# Substitutions in an antibody Fv against aspartyl-tRNA amidotransferase

The target is aspartyl-tRNA amidotransferase from Eubacteriales.

Target sequence: MSLKEKFLSDMKEAMKEKNVLRKNTIQLVRAAVLQKEKDTLQEVSDEQILDILVQEVKKRKDALIDFKKAERQDLIEETEAELAVLSTYMPQQFSEEDLLKIIQKIIGEVGATSMKDMGKVMTLLTPQVKGRADSSQVSRIVKECLTKQ

Starting Fv, numbered sequentially along each chain: VH: DVQLQESGPSLVKPSQTLSLTCSVTGDSVSSGFWSWIRKFPGNRLEYMGYVLYSGPPRYNPSLKSRISITRDTSKNQYYLDLNSVTTEDTATYYCANFSHDYWGQGTLVTVSA VL: DIVLTQSPATLSVTPGNSVSLSCRASQSVGKYLHWYQQKSHESPRLLIKAAKDLESGIPSRFSGSGSGTDFTLSINSVETEDFGMYFCQQRYRLPSTFGGGTKLEIK

Computed backbone of the complex, before any changes:
């Protein structure tokens, strides 16, 4: 079952359960997929839908920083609930230990020795960890590995 | 120094659509959270709804069938449309940011035959 | 919706005296109760965030206390610029709601 089909099915289920927040969150993702199809005149793949999900998660994580500073618990609670819904469509996340192993392997494979090699490392790493690790966590660990020499 | 300013009609007839504009300077409408709040003659405040930077607006459930909040990033404005108004919609309407640190000056809208 | 009840509706005070304004929530809002001042023909001004946190630029004669359902705004030694309307707001659950206000007026 494609992610598009799963979103439609899950949205119908959320409507039956009268789960308004879940329904609206899924509908937001479906609207973004439809807009991308209109812009490219092509049906989107599950990988492209994962890119959309990653972006929607990042926007919400960034917004939580501002909501916490403003003591907007009402917005925090809604945003965290939306993140919980989005997370059900994300692949299993790498642990920090697993991520470090992947990064060290790629560093070894390309012979990276310093921060000037960061671009080479990230080019090979990004497709392997997309949707499975926080991008700031990934960047931090790569930087630590490249400066440890 | 973010500034917000409401504009629109001061008088609207029952059953018509109330349409207001909030002009924003010192910040971008596309990068923040922008809301509408109204104050009734008896000093009761009501949170009407807000728009997120890239998502659909969120509305107070009491208004969801009548309210629309939209934005135009090229003009750095966002808008309120309230359909099928009655005299009970007479209020001072404010635009404000998400932390409510910045409010517009407010605009009184009277709904009268 | 969470209902906020402010009392008294009107409070008359002689400048120099101290006052307390009450806000009671229909259910717990934790610390997420905020206070605003609104003077005639002005926009609301945030005074206190999260029950007790004084906003930058607000005089120290203002203070807040309480949690859960019962909250108090205190003004120590009221000054003439303090007269106006005072509102509480809960930021705990959507939709965010406001109290009916307390009018602070000169006695």

All structures and outcomes here express how a prediction sees the interface, and none comes from an experiment.

1. Heavy-chain F98S and H100F with light-chain L94S make the modelled interaction stronger, and this mutant becomes the parent for further changes. Heavy-chain S98 gives up the ring's packing against target D66, F67 and A70, but heavy-chain F33 picks up D66 and A70. Heavy-chain F100 lies against target R72, which the histidine only grazed. Light-chain S94 trades contact with target D74 and L75 for a hydrogen bond to E78, plausibly suiting this acidic patch. Any of the three could carry the gain.

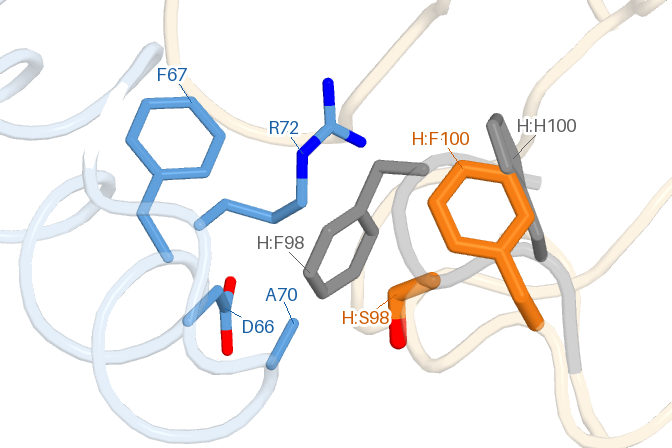
Heavy-chain F98S and H100F near target D66, F67, A70 and R72, with old side chains gray, new ones orange and target residues blue. These views use one predicted model apiece and draw its polar contacts as dashes; the description keeps to bonds found in a majority of the models.

2. Heavy-chain G32A with light-chain Y92V and S96T is predicted to destabilize the complex severely, so the parent stays. The mutant cannot be placed reliably, leaving only the old contacts to go on. Light-chain Y92 rests against target Q73 and shares a backbone hydrogen bond with D74, while the other two positions hardly reach the target. A short, branched valine may disturb that arrangement.

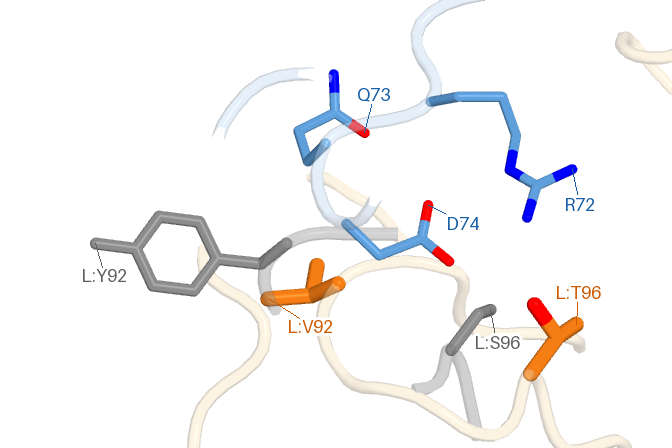
Light-chain Y92V and S96T beside target R72, Q73 and D74.

3. With heavy-chain R58Y and light-chain Y32F and R91D, the modelled interaction gets much weaker, and all three are dropped. No dependable pose emerges. Tyrosine cannot replace the salt bridge from heavy-chain R58 to target E82. Light-chain R91 hydrogen-bonds to the target backbone at A70, Q73 and D74, and an aspartate there may be repelled by nearby acids. Light-chain F32 at least retains a ring at the position facing target Q73.

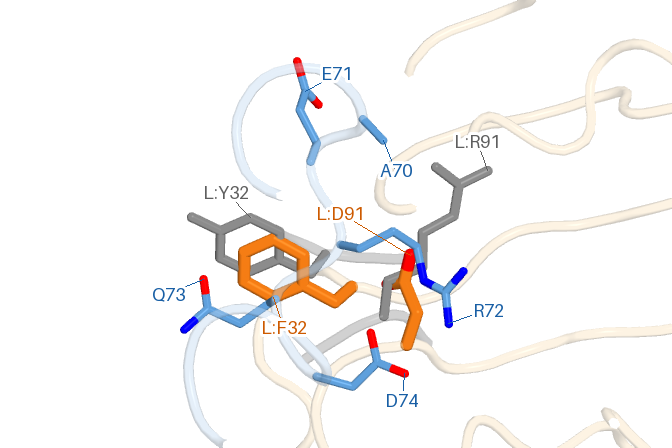
Light-chain R91D and Y32F along the target stretch from A70 to D74.

4. Heavy-chain G32Y, P56L and S99F bring a large predicted loss of stability and are discarded. In the parent, heavy-chain P56 sits against target L28 and R60, while heavy-chain G32 and S99 just brush target D66 and A70, respectively. The new rings may lack room, or losing proline may reshape CDR-H2, but the mutant's placement is too uncertain to tell.

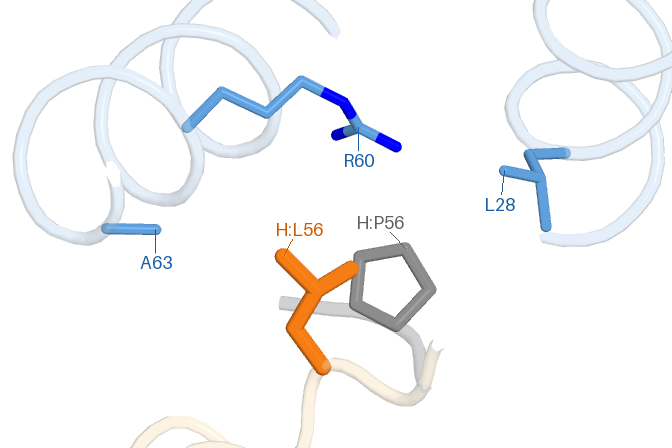
Heavy-chain P56L with target L28, R60 and A63.

5. Combining heavy-chain S35D with light-chain Y32L and H34K weakens the modelled interaction sharply, leaving the parent in place. There is no trustworthy pose to inspect. Leucine removes the light-chain ring that meets target Q73. Heavy-chain S35 and light-chain H34 have little or no target contact, so charges there may instead upset the antibody's own packing.

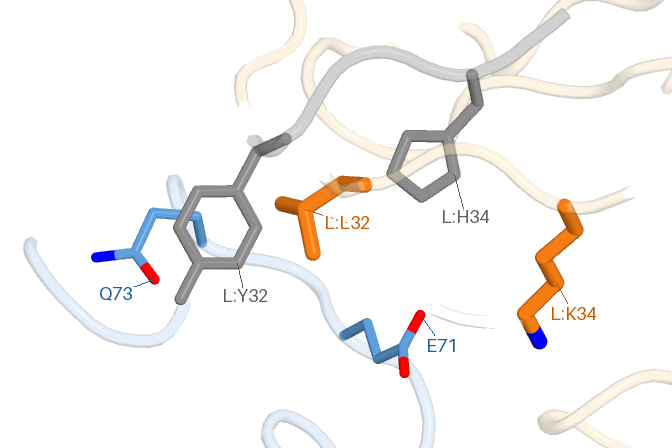
Light-chain Y32L and H34K near target E71 and Q73.

6. Heavy-chain L52F and G55S plus light-chain S96K are predicted to destabilize the complex greatly, and none is kept. The binding geometry is unresolved. Heavy-chain L52 covers target A63 and F67 in the parent, and phenylalanine preserves that hydrophobic character. Other possible causes are the lost glycine flexibility in CDR-H2 and the new light-chain lysine near the like charge of target R72.

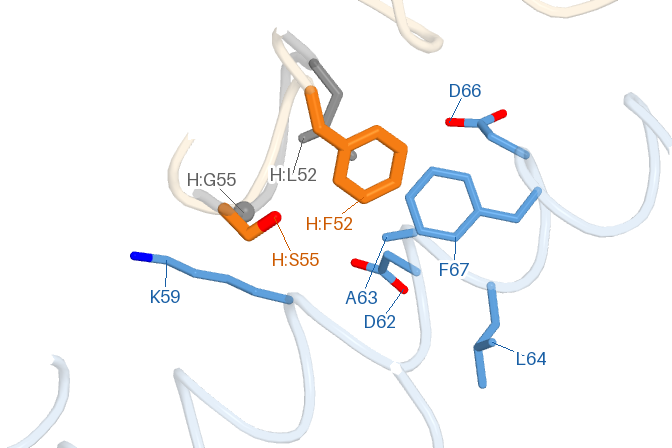
Heavy-chain L52F and G55S, superimposed on the parent's pose, near target K59, D62, A63, D66 and F67.

7. The modelled interaction becomes far weaker with heavy-chain F33E and light-chain Y32L and R91Y, so the parent holds. Heavy-chain F33 spans target D66, F67, A70 and L75, a largely hydrophobic surface with an acidic edge that should suit glutamate poorly. The light-chain substitutions also replace side chains that lean on target R72 and Q73. Without a credible pose, these remain guesses.

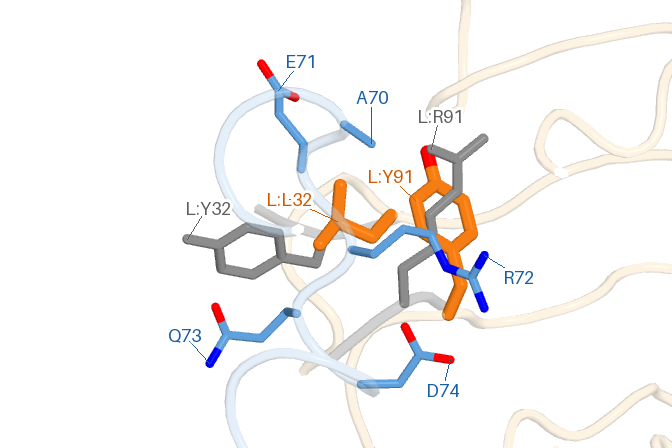
Light-chain R91Y and Y32L facing target residues A70 through D74.

8. Heavy-chain F33V with light-chain S96T is predicted to stabilize the complex, and both pass into the new parent. Valine keeps the hydrophobic contacts with target F67 and L75 while releasing D66 and A70, so a ring seems unnecessary. Light-chain T96 only skims target D74. Elsewhere, heavy-chain Y50 gains a hydrogen bond to target E78 and heavy-chain Y53 reaches target K59 and R60, although heavy-chain L52 loses its packing. The benefit may come from this resettling of CDR-H2.

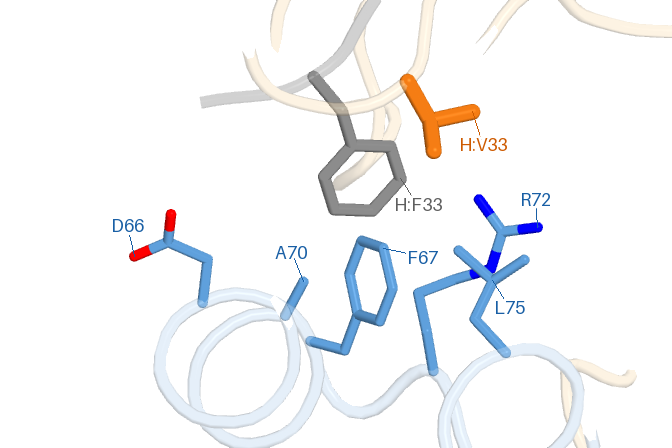
Heavy-chain F33V among target D66, F67, A70, R72 and L75.

9. Heavy-chain Y53K and G55L with light-chain Y92K strengthen the modelled interaction, making this the parent. The antibody shifts on the target. Heavy-chain K53 has no consistent partner, but heavy-chain L55 takes over the tyrosine's packing against target K59, R60 and A63. Light-chain K92 exchanges contacts with target Q73 and D74 for a salt bridge to E77, and heavy-chain framework residue Y47 now hydrogen-bonds to target R72. Both the leucine and the added charge pair plausibly help.

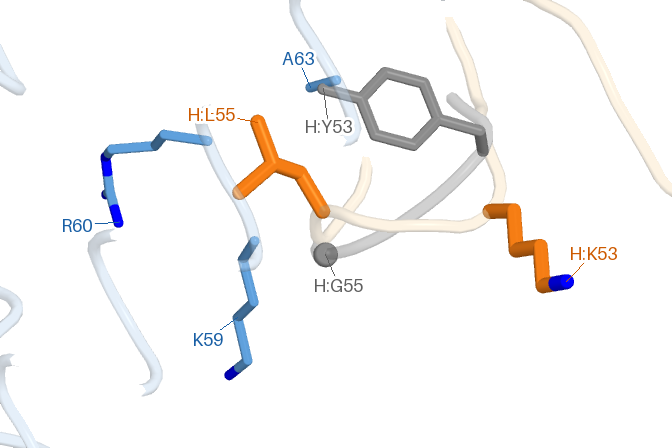
Heavy-chain Y53K and G55L near target K59, R60 and A63, with the previous binder superimposed on the new pose.

10. Predicted stability falls steeply with heavy-chain R58Y and S99W, which are not retained. The mutant finds no convincing pose. Losing heavy-chain R58 removes salt bridges to target E78 and E82, while tryptophan may be too large where serine meets target A70. Both R58Y and an aromatic at heavy-chain 99 have accompanied large losses before, though neither is tested alone.

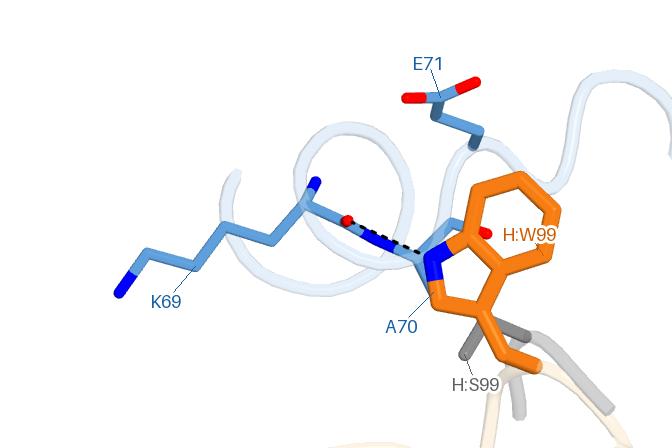
Heavy-chain S99W beside target K69, A70 and E71.

11. Heavy-chain Y50E and S54T with light-chain R91K leave the modelled interaction about unchanged, and the parent is kept. Heavy-chain E50 loses target F67 and forms a salt bridge with R72, perhaps offset by its closeness to D74. Heavy-chain T54 lacks the serine's hydrogen bonds to the backbone of target K59 and A63. Light-chain K91 keeps the positive charge and the backbone pairing with target D74, suggesting that lysine can stand in for arginine.

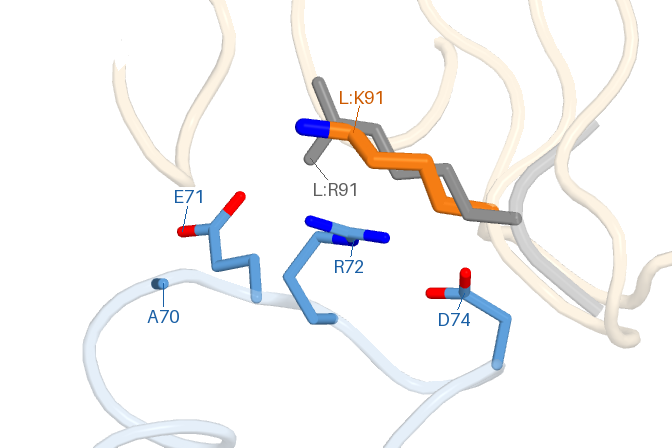
Light-chain R91K with target A70, E71, R72 and D74.

12. Heavy-chain L52Y with light-chain S94P and T96A is predicted to be roughly neutral and is not adopted. The tyrosine retains target A63 and F67 and adds a hydrogen bond to D66. Light-chain P94 touches target D74 and E77 as well as E78, while light-chain A96 stays peripheral. Losses elsewhere, including heavy-chain Y50 against target F67, may cancel the added contacts.

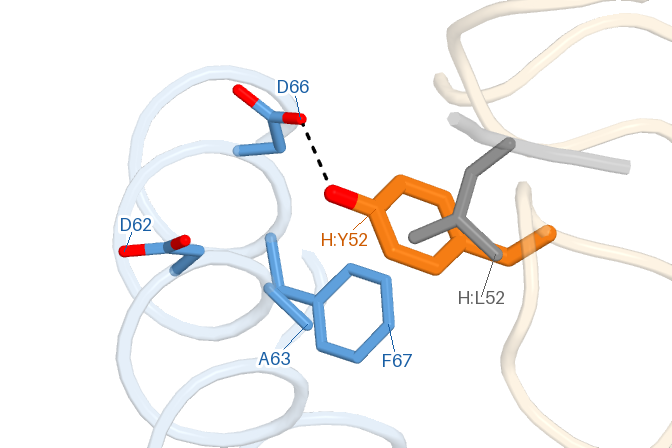
Heavy-chain L52Y near target D62, A63, D66 and F67.

13. The modelled strength hardly moves with heavy-chain Y50N and light-chain S94G, so the parent continues. Asparagine gives up the tyrosine's packing on target F67 and L75, and glycine lets go of target E78. Heavy-chain V33 regains target L75, which may compensate. Neither replaced side chain appears essential here.

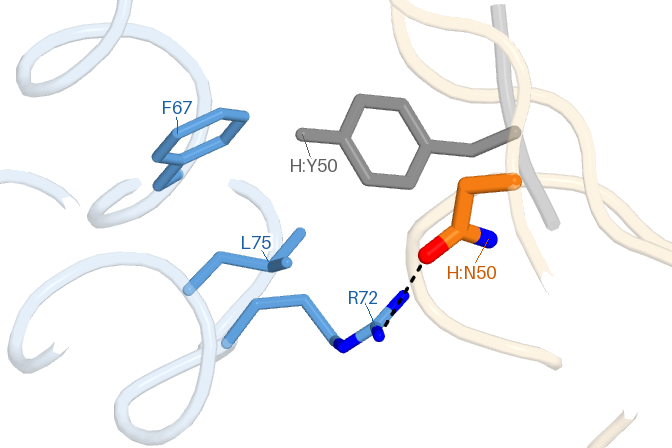
Heavy-chain Y50N with target F67, R72 and L75.

14. Heavy-chain G32D, L52M and R58K make little difference to predicted stability and are set aside. Heavy-chain K58 preserves the salt bridges to target E78 and E82, suggesting that charge is what matters there. Flexible methionine covers target A63 and F67 much as leucine does, and also reaches D66. The aspartate makes no lasting contact with the target.

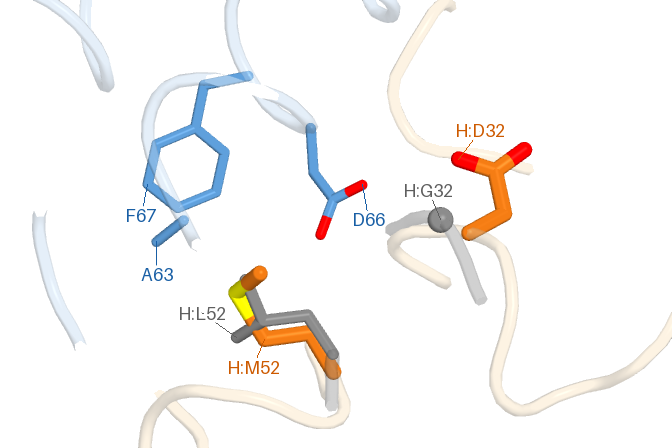
Heavy-chain L52M and G32D near target A63, D66 and F67.

15. Heavy-chain S98Y with the light-chain reversion T96S makes the modelled interaction much weaker, and the parent stands. Tyrosine keeps the backbone hydrogen bond to target R72 and adds packing on A70, but heavy-chain Y47 loses its hold on target R72. That also happens in neutral mutants, and light-chain 96 remains marginal, so the contacts do not explain so large a drop.

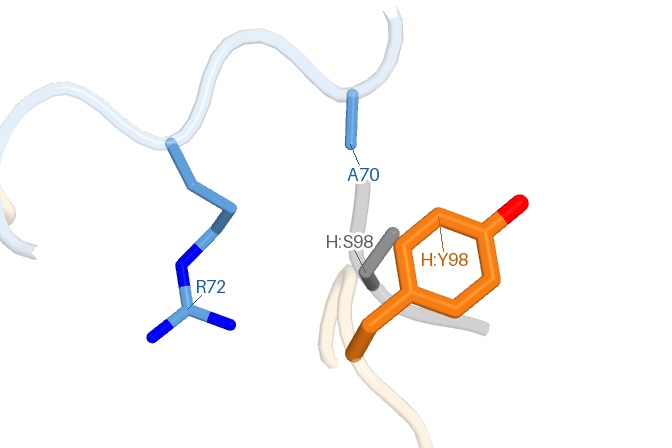
Heavy-chain S98Y beside target A70 and R72.

16. Heavy-chain Y50F with light-chain Y32S and S94Y is predicted to destabilize the complex and is dropped. Heavy-chain F50 still packs against target F67 and L75, which points toward the light chain. There, S32 scarcely reaches target Q73, and Y94 contacts target D74 and L75 instead of E78. Either the missing ring at 32 or the extra bulk at 94 could be responsible.

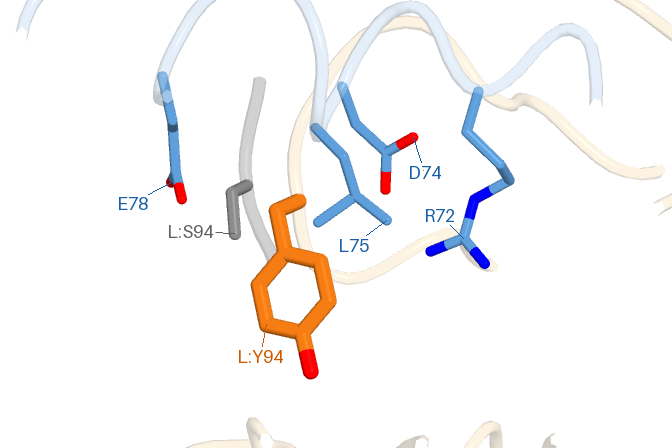
Light-chain S94Y among target R72, D74, L75 and E78.

17. With heavy-chain L55F and S98V and light-chain K92Q, the modelled interaction gets weaker, and the parent is retained. Phenylalanine meets the same target residues as leucine: K59, R60 and A63. Valine keeps the backbone bond to target R72 while adding bulk against A70. Neutral glutamine loses the salt bridge to target E77, the most visible cost, although enlarging heavy-chain 98 may also contribute.

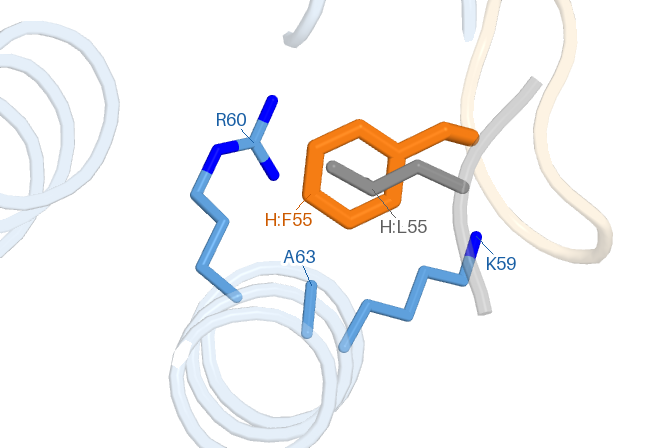
Heavy-chain L55F against target K59, R60 and A63.

The best design is mutant 9, carrying heavy-chain F33V, Y53K, G55L, F98S and H100F and light-chain Y92K, L94S and S96T. Its modelled interaction is far stronger than that of the starting Fv, with moderate confidence in the predicted interface.

Final sequence: VH: DVQLQESGPSLVKPSQTLSLTCSVTGDSVSSGVWSWIRKFPGNRLEYMGYVLKSLPPRYNPSLKSRISITRDTSKNQYYLDLNSVTTEDTATYYCANSSFDYWGQGTLVTVSA VL: DIVLTQSPATLSVTPGNSVSLSCRASQSVGKYLHWYQQKSHESPRLLIKAAKDLESGIPSRFSGSGSGTDFTLSINSVETEDFGMYFCQQRKRSPTTFGGGTKLEIK

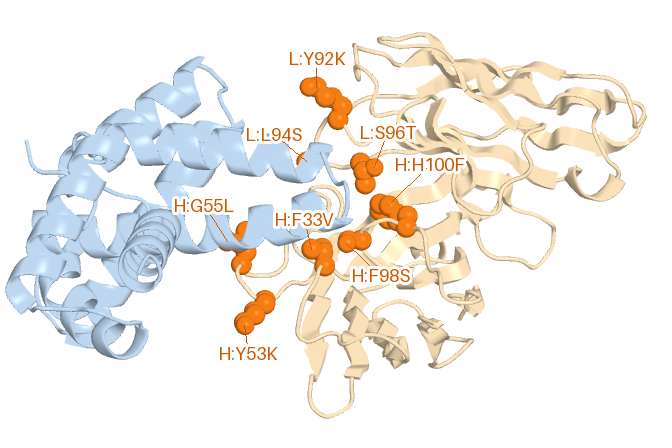
The whole final complex, with the target pale blue, the binder pale orange and side chains that differ from the start as orange spheres.

Because every mutant combines substitutions, the preferences of single positions are inferred. The predictions favor positive charge facing the target's acidic helix: arginine or lysine at heavy-chain 58 for target E78 and E82, and lysine at light-chain 92 for target E77. Along the target helix from K59 to F67, they favor moderately sized hydrophobic side chains, with valine at heavy-chain 33 and leucine at heavy-chain 52 and 55. Heavy-chain 52 also accepts methionine or tyrosine, and heavy-chain 50 tolerates polar replacements.

Around the target turn from E71 to D74, the predictions favor phenylalanine at heavy-chain 100 against target R72, tyrosine at light-chain 32 against target Q73, and a basic residue at light-chain 91 whose backbone pairs with target D74. The framework contributes too, with heavy-chain Y47 bonding to target R72 and light-chain K49 pairing with target E71. Small side chains fare best at heavy-chain 98 and 99 and light-chain 94.

The predictions argue against aromatic bulk at those small positions, an acid at heavy-chain 33 or light-chain 91, replacing light-chain Y32, and giving up the positive charges that face the acidic helix.